# Designing a minibinder against XerC, trial by trial

The target is the Tyr recombinase domain of the tyrosine recombinase XerC from Lactobacillus delbrueckii subsp. bulgaricus.

Target sequence: KLPEFFYQDEVGQVIRSLNDGKPLTVRNRAIVALFYATGMRLSELTDLKIKQLDLENGMILVHGKGNKDRYVFFDQESKKYLEEYLQAARPSLLKNEPDTGAVFLNKLGRPISSRGIAKAVQQIFQKAGLTAGAHPHELRHSFATAMLNNGADLRSVQELLGHEDLSTTQIYTHVSMQHLTVEYR

Starting minibinder sequence: NELIEKLENLLEQLPPDQELRQTVINLIFMVEGSSSEKEEKRNKLRLKVLEKQVEEVKKEIAEEEAKQ

In silico complex, binder last:
Amino acid sequence: KLPEFFYQDEVGQVIRSLNDGKPLTVRNRAIVALFYATGMRLSELTDLKIKQLDLENGMILVHGKGNKDRYVFFDQESKKYLEEYLQAARPSLLKNEPDTGAVFLNKLGRPISSRGIAKAVQQIFQKAGLTAGAHPHELRHSFATAMLNNGADLRSVQELLGHEDLSTTQIYTHVSMQHLTVEYR
Amino acid sequence: NELIEKLENLLEQLPPDQELRQTVINLIFMVEGSSSEKEEKRNKLRLKVLEKQVEEVKKEIAEEEAKQ
């Protein structure tokens, strides 16, 4: 049965399961939490700089194409994960590398690549299967649907699914629009 | 809810393909899930930020239309 509200219950459970304390796990949790909460494109997350963050108010000034800036908002749980990354994991990853101000770093302390972001999110899908037990495929689809309803870029979701589930992605997009249309007719 | 009504009004002002629509919709969901005075204060600030951005979008649309 399709959920009527795409709050972060299922996504939140998956994100909270990323709790082994390792710097890359803390980073990946913050990436997915922020991606889900804000609907930012993966490319925008890749290029995110610390100076764009307003942590107190849960806001990010996103720099879009053609110098078209927009604000996006994130919840307190996402703020918590982002702060944990920034305060502990990011300094550990940075080591002796020059600090360019990029929020997300790879294991060498350099700005993460778009491939690194995609890999981080794919690891979340793998973890979701382990956490869900009997329903890895269903939970994965619910995750994708929740991301789309929170404004995740369709192309980014398709990359996460590996192009194998394009028809499923289209179904999730259709269902999400029906839900929003009914609420905001 | 007064915040939701204002956000719905902002949504009506945006063209269907405008990127800010998703930000407005996301904030509506955040307001619906909010139960604390501190979060409500943040959401009121976020509404003011969105109101300014919607006006900027409307200005850009008007400028683009004037070029034609």

Every structure and outcome here is a computer prediction, and binding has not been measured.

## Trial 1: E19D/I28M

On binder helix 2, E19 forms salt bridges with target R41 and R70, while I28 rests against target Y184. What happens with a shorter acid and a more flexible hydrophobic residue?

The pair is predicted to be neutral, so the starting design remains the baseline. D19 keeps both salt bridges and M28 makes no lasting contact, suggesting that either acid will serve and that the I28 contact is dispensable.

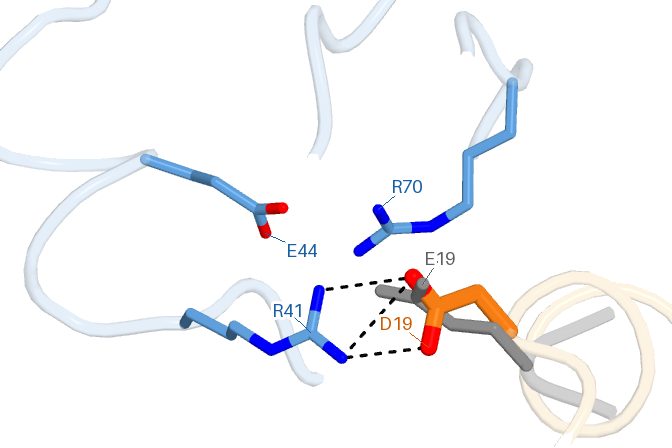
E19D near target R41, E44 and R70, with the old side chain in gray, the new one in orange and target residues in blue. In every panel, a dashed line is a polar contact in that particular model; the discussion ignores those that don't recur across predictions.

## Trial 2: R42M/R46H

On binder helix 3, R42 hydrogen-bonds to target Q76, and R46 to the backbone of target N57, G58 and F74. Can methionine and histidine replace them?

The modelled interaction is about as strong as before, and the baseline stays. M42 loses target Q76 but still touches N57, while H46 retains the backbone bond to N57 and the contact with F73. That smaller set of contacts appears sufficient.

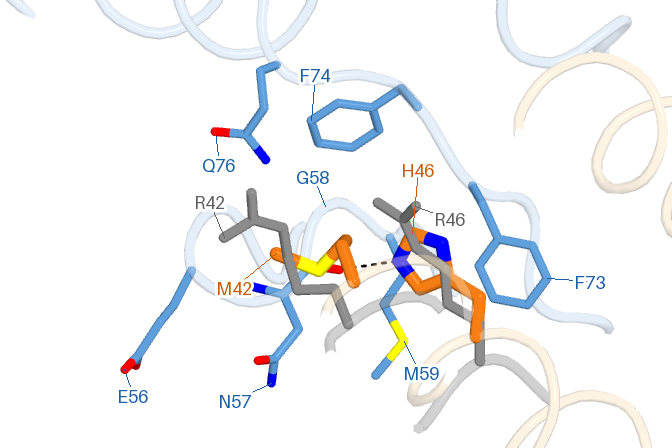
R42M/R46H beside target N57, F73, F74 and Q76.

## Trial 3: Q22M/F29R

On binder helix 2, Q22 lies against target N150 and G151, and F29 against target L180. What comes of making the first nonpolar and the second charged?

The design is predicted to bind far better and becomes the baseline. The binder shifts, with M22 keeping the same neighbors and R29 hydrogen-bonding to target N150 and touching Y184. The new bond may help, but this trial alone cannot divide the credit.

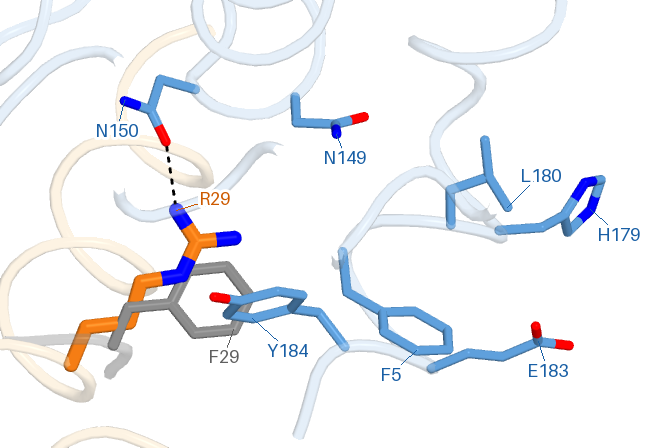
F29R among target N150, L180 and Y184.

## Trial 4: R21Y

Binder R21, on helix 2, has no consistent partner on the target. Would an aromatic ring be more useful?

The substitution is predicted to impair binding and is dropped. Y21 reaches target V182, but binder T23 loses a hydrogen bond to the backbone of target Y71. These changes do not clearly explain the decline.

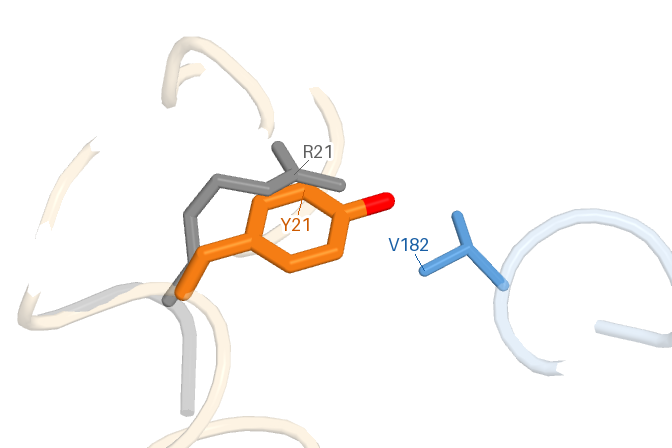
R21Y next to target V182.

## Trial 5: Q18N/R46K

Binder Q18 sits in a loop without stable target contacts, while R46 now bonds to the backbone of target N57 and F74. Do two conservative substitutions matter?

Together they are predicted to be neutral and are not kept. N18 remains unengaged. K46 bonds to the target F74 backbone and lies along G58, M59 and F73, so lysine seems to cover much of arginine's role.

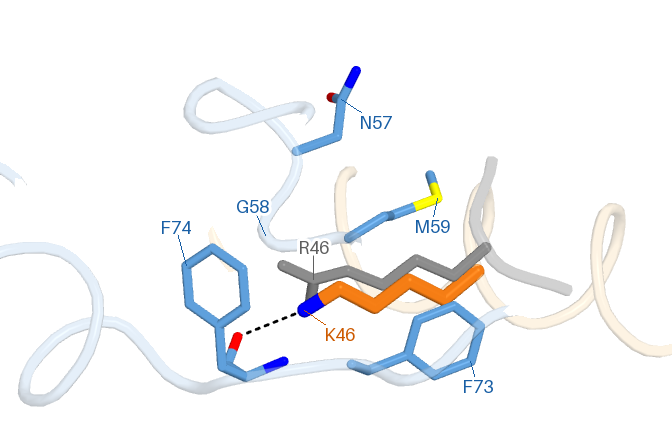
R46K with target N57, G58, M59, F73 and F74.

## Trial 6: M30Y

Binder M30, on helix 2, nestles against target F73, F74 and D75. How does tyrosine fare beside these residues?

The modelled interaction gets weaker, so M30 stays. Y30 keeps those neighbors and adds hydrogen bonds to the backbone of target A37 and F73. A rigid, bulky ring may fit less comfortably than flexible methionine, despite the extra bonds.

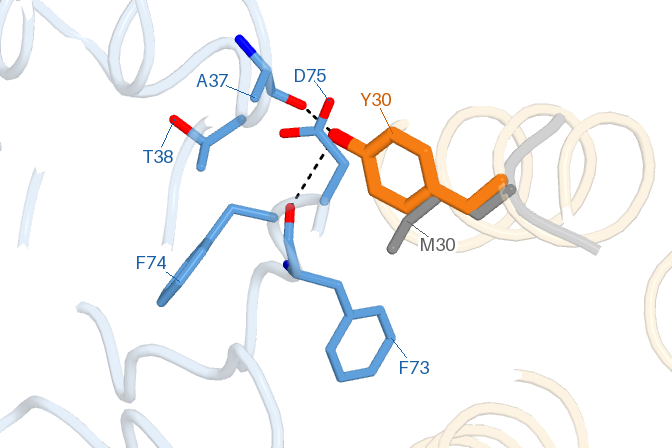
M30Y near target A37, F73, F74 and D75.

## Trial 7: M30A

What if binder M30, with its contacts to target F73, F74 and D75, is trimmed to alanine instead?

This is predicted to be strongly deleterious, and the baseline is unchanged. A30 has no stable contact with the target. Its methyl group is probably too short to cover the nonpolar surface that methionine buries.

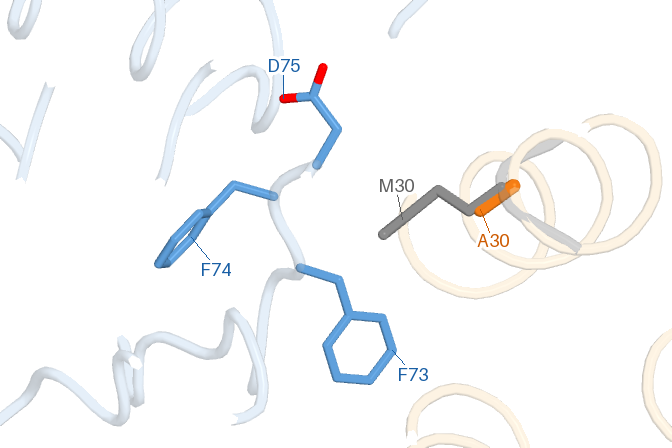
M30A facing target F73, F74 and D75.

## Trial 8: R46V

Binder R46 combines backbone hydrogen bonds with packing against target M59 and F73. How does a small, purely hydrophobic residue compare?

The valine design is predicted to bind far worse and is discarded. V46 still touches target M59 and F73, but the hydrogen bonds vanish and the binder moves. Lysine and histidine each preserve such a bond, which suggests that a donor here helps hold the helix in place.

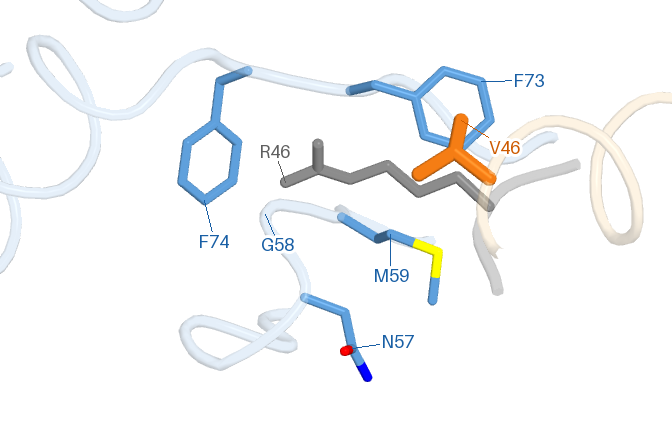
R46V beside target N57, M59, F73 and F74.

## Trial 9: N26K/Q53M

Binder N26, on helix 2, only grazes target A37, T38 and N150. Binder Q53, on helix 3, bonds to the backbone of target D69 and Y71 and leans on R70 and Y71. What do lysine and methionine change?

Predicted binding hardly moves, and neither is adopted. K26 bonds to the backbone of target Y36, A37 and N150, while M53 keeps the packing without the hydrogen bonds. A gain may offset a loss, or both effects may be small.

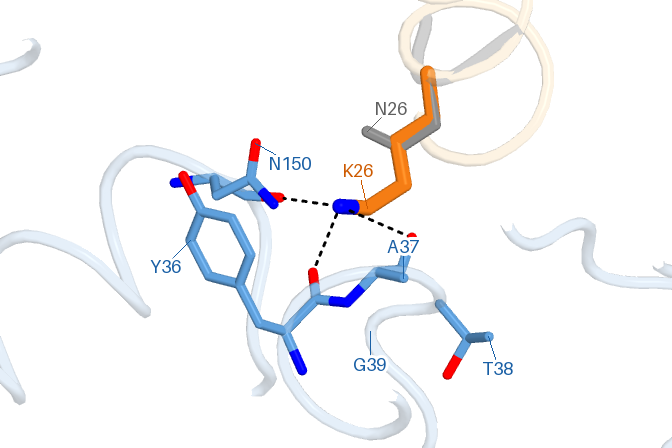
N26K among target Y36, A37, T38 and N150.

## Trial 10: R46H

Binder R46 still bonds to the backbone of target N57 and F74. What does histidine do here without an accompanying substitution?

It is predicted to be neutral, leaving arginine in the baseline. Although the binder repositions, H46 bonds to the target N57 backbone and touches M59 and F73. Histidine is usually uncharged, so hydrogen bonding probably matters more here than charge.

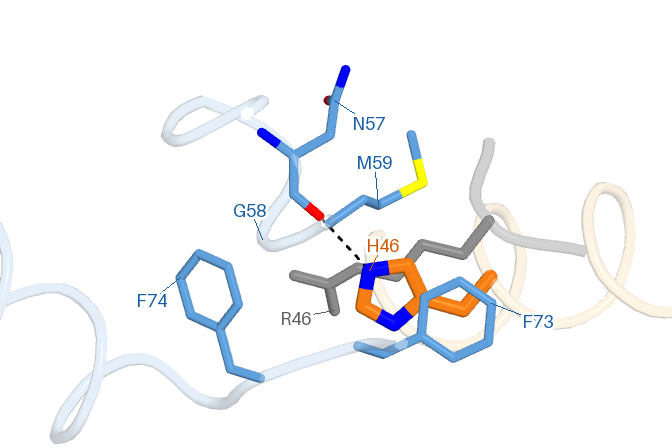
R46H with target N57, M59, F73 and F74.

## Trial 11: Q53L

The amide of binder Q53 bonds to the backbone of target D69 and Y71. Can leucine, similar in size but nonpolar, take its place?

Q53L is predicted to impair binding severely and is rejected. No reliable arrangement of the complex emerges, so its contacts cannot be read. Lost hydrogen bonds may contribute, but M53 also lacks them and is tolerated alongside K26, so leucine's branched shape could matter too.

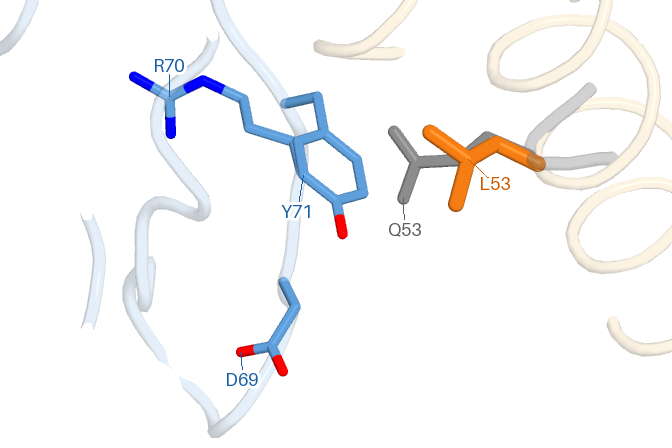
Q53L near target D69, R70 and Y71.

## Trial 12: L20D

Binder L20, on helix 2, just brushes target R70. Does an acid make a difference at so marginal a position?

The modelled interaction gets slightly stronger, and D20 joins the baseline. It too only skims target R70, without a salt bridge. General attraction to the nearby positive charge is plausible, though no new contact accounts for the gain.

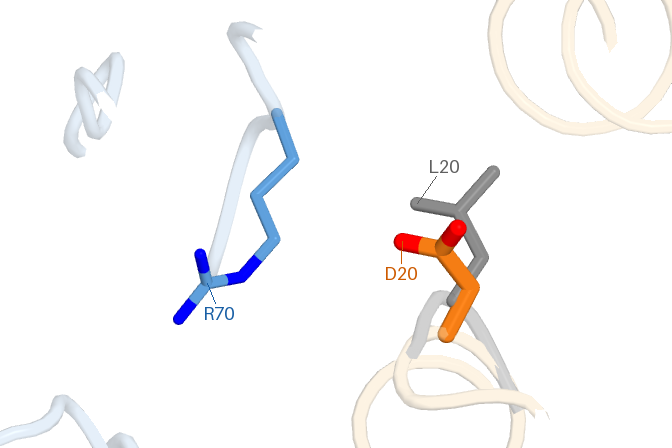
L20D next to target R70.

## Trial 13: M22Q

Binder M22 rests on target N150 and G151. What happens when the original glutamine returns?

The reversal is predicted to be slightly beneficial and is carried forward. Q22 keeps both contacts and adds a hydrogen bond to the target N150 backbone, the likely source of the gain. Since methionine is unnecessary, F29R probably drives the large improvement in trial 3.

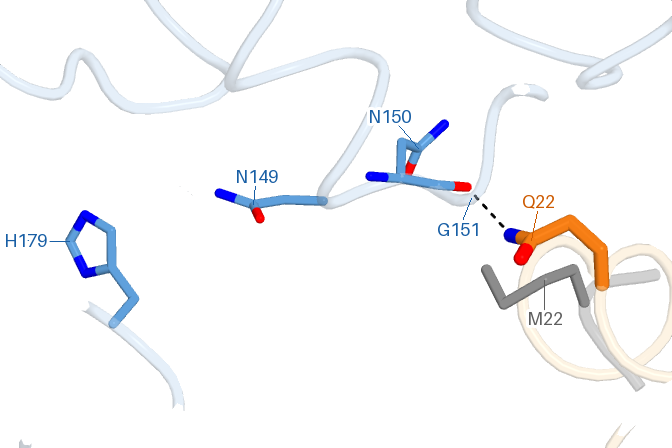
M22Q beside target N150 and G151.

## Trial 14: R29L

Binder R29 donates a hydrogen bond to target N150. How does the design respond when this position becomes hydrophobic again?

It is predicted to bind worse, so R29 stays. L29 makes only glancing contact with target Q8, N150, H179 and E183, and binder Q22 also loses its bond to target N150. A long polar side chain appears to suit this spot better than leucine or phenylalanine.

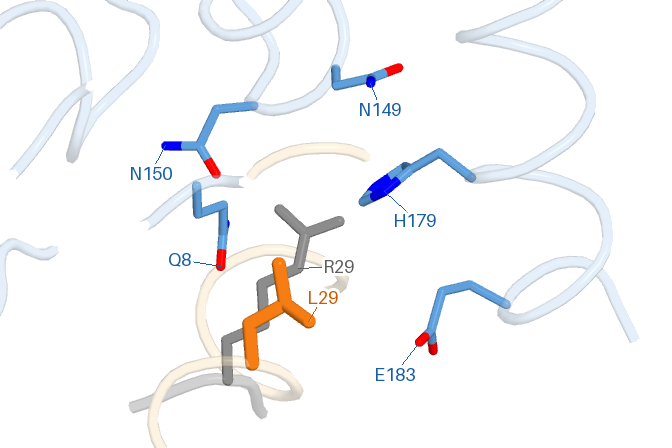
R29L among target Q8, N150, H179 and E183.

## Trial 15: R42H

Binder R42 bonds to target Q76 and the E56 backbone and touches N57, but lies near the target's positively charged K79. Is histidine a better match?

The substitution is predicted to be deleterious and is set aside. H42 keeps target E56 and N57 but loses the bond to Q76. That is at most a partial explanation, because the neutral R42M/R46H pair also loses it, on an earlier baseline.

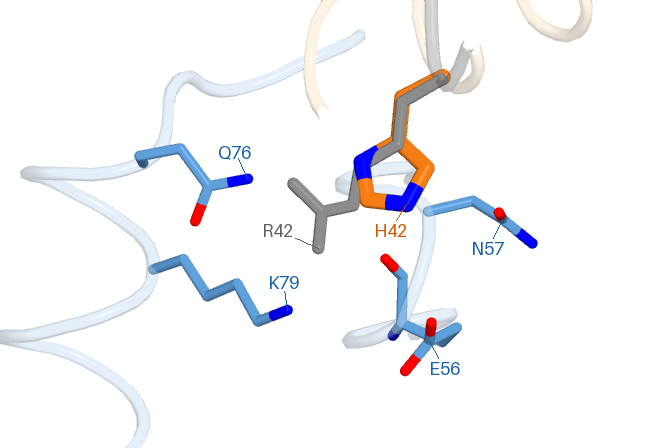
R42H with target E56, N57, Q76 and K79.

## Trial 16: D20E/T23F

On binder helix 2, D20 sits at the fringe of target R70, and T23 touches target F73. What follows from lengthening the acid and adding a ring?

The modelled interaction gets much weaker, and both substitutions are dropped. The binder can no longer be placed with confidence. Phenylalanine might crowd target F73, but its effect cannot be separated from that of E20.

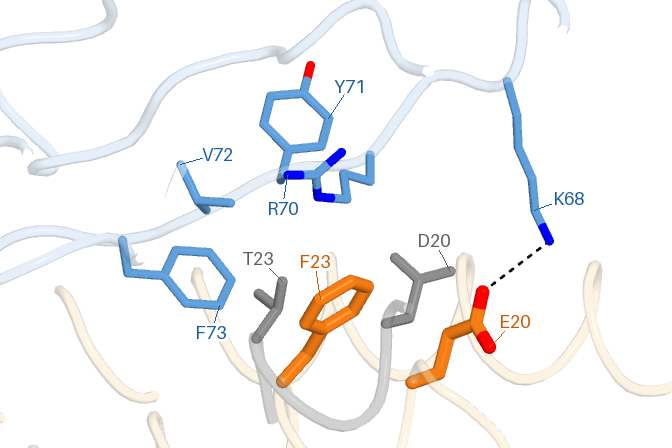
D20E/T23F near target R70, Y71 and F73.

## Trial 17: V49I

Binder V49, on helix 3, fits against target M59 and Y71. What does one more carbon do?

The design is predicted to bind worse, and valine remains. I49 has the same partners, but binder R46 loses contact with target M59, and binder E39 with target Q76. The added bulk may disturb an already snug fit.

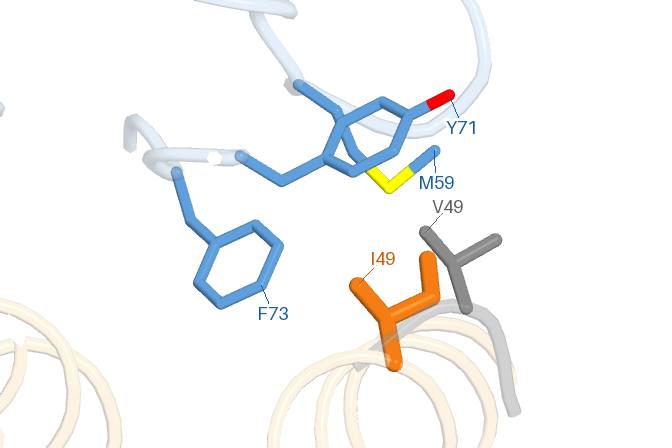
V49I against target M59, Y71 and F73.

## Trial 18: M30V/L45Q

Binder M30 covers target F73, F74 and D75, while binder L45, on helix 3, meets target N57. How do a shorter residue and a more polar one fare together?

They are predicted to impair binding greatly, so the baseline stands. V30 loses target D75, Q45 finds no regular partner, and the binder shifts. Reduced packing at either position could be responsible.

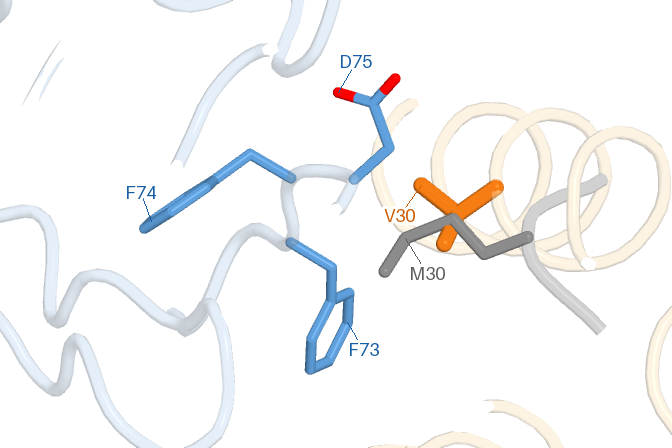
M30V facing target F73, F74 and D75.

## What the predictions favor

The best design carries L20D/F29R and is predicted to bind far better than the start, with a confidently modelled interface.

Final sequence: NELIEKLENLLEQLPPDQEDRQTVINLIRMVEGSSSEKEEKRNKLRLKVLEKQVEEVKKEIAEEEAKQ

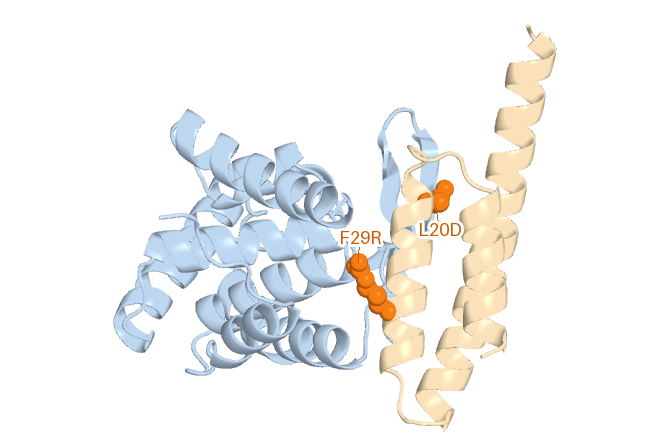
The final complex, with the target in pale blue, the binder in pale orange and the side chains changed by L20D/F29R as orange spheres.

The predictions favor a closely fitted, largely nonpolar center, with binder T23, L27, M30 and L50 around target F73, and binder V49 against target M59 and Y71. Methionine is the best residue tried at position 30, and valine outperforms isoleucine at 49.

Around that center, they favor polar side chains. Binder position 46 needs a donor that reaches the target backbone, whether arginine, lysine or histidine. Binder R29 and, more modestly, Q22 are preferred beside target N150, while binder R42 and Q53 are worth keeping. Either acid at binder position 19 pairs with target R41 and R70, and aspartate at 20 adds a little.

The predictions argue against alanine or tyrosine at binder position 30, valine at 46, leucine at 29 or 53, histidine at 42, tyrosine at 21, and the pairs D20E/T23F and M30V/L45Q. Extra contacts alone do not guarantee stronger predicted binding.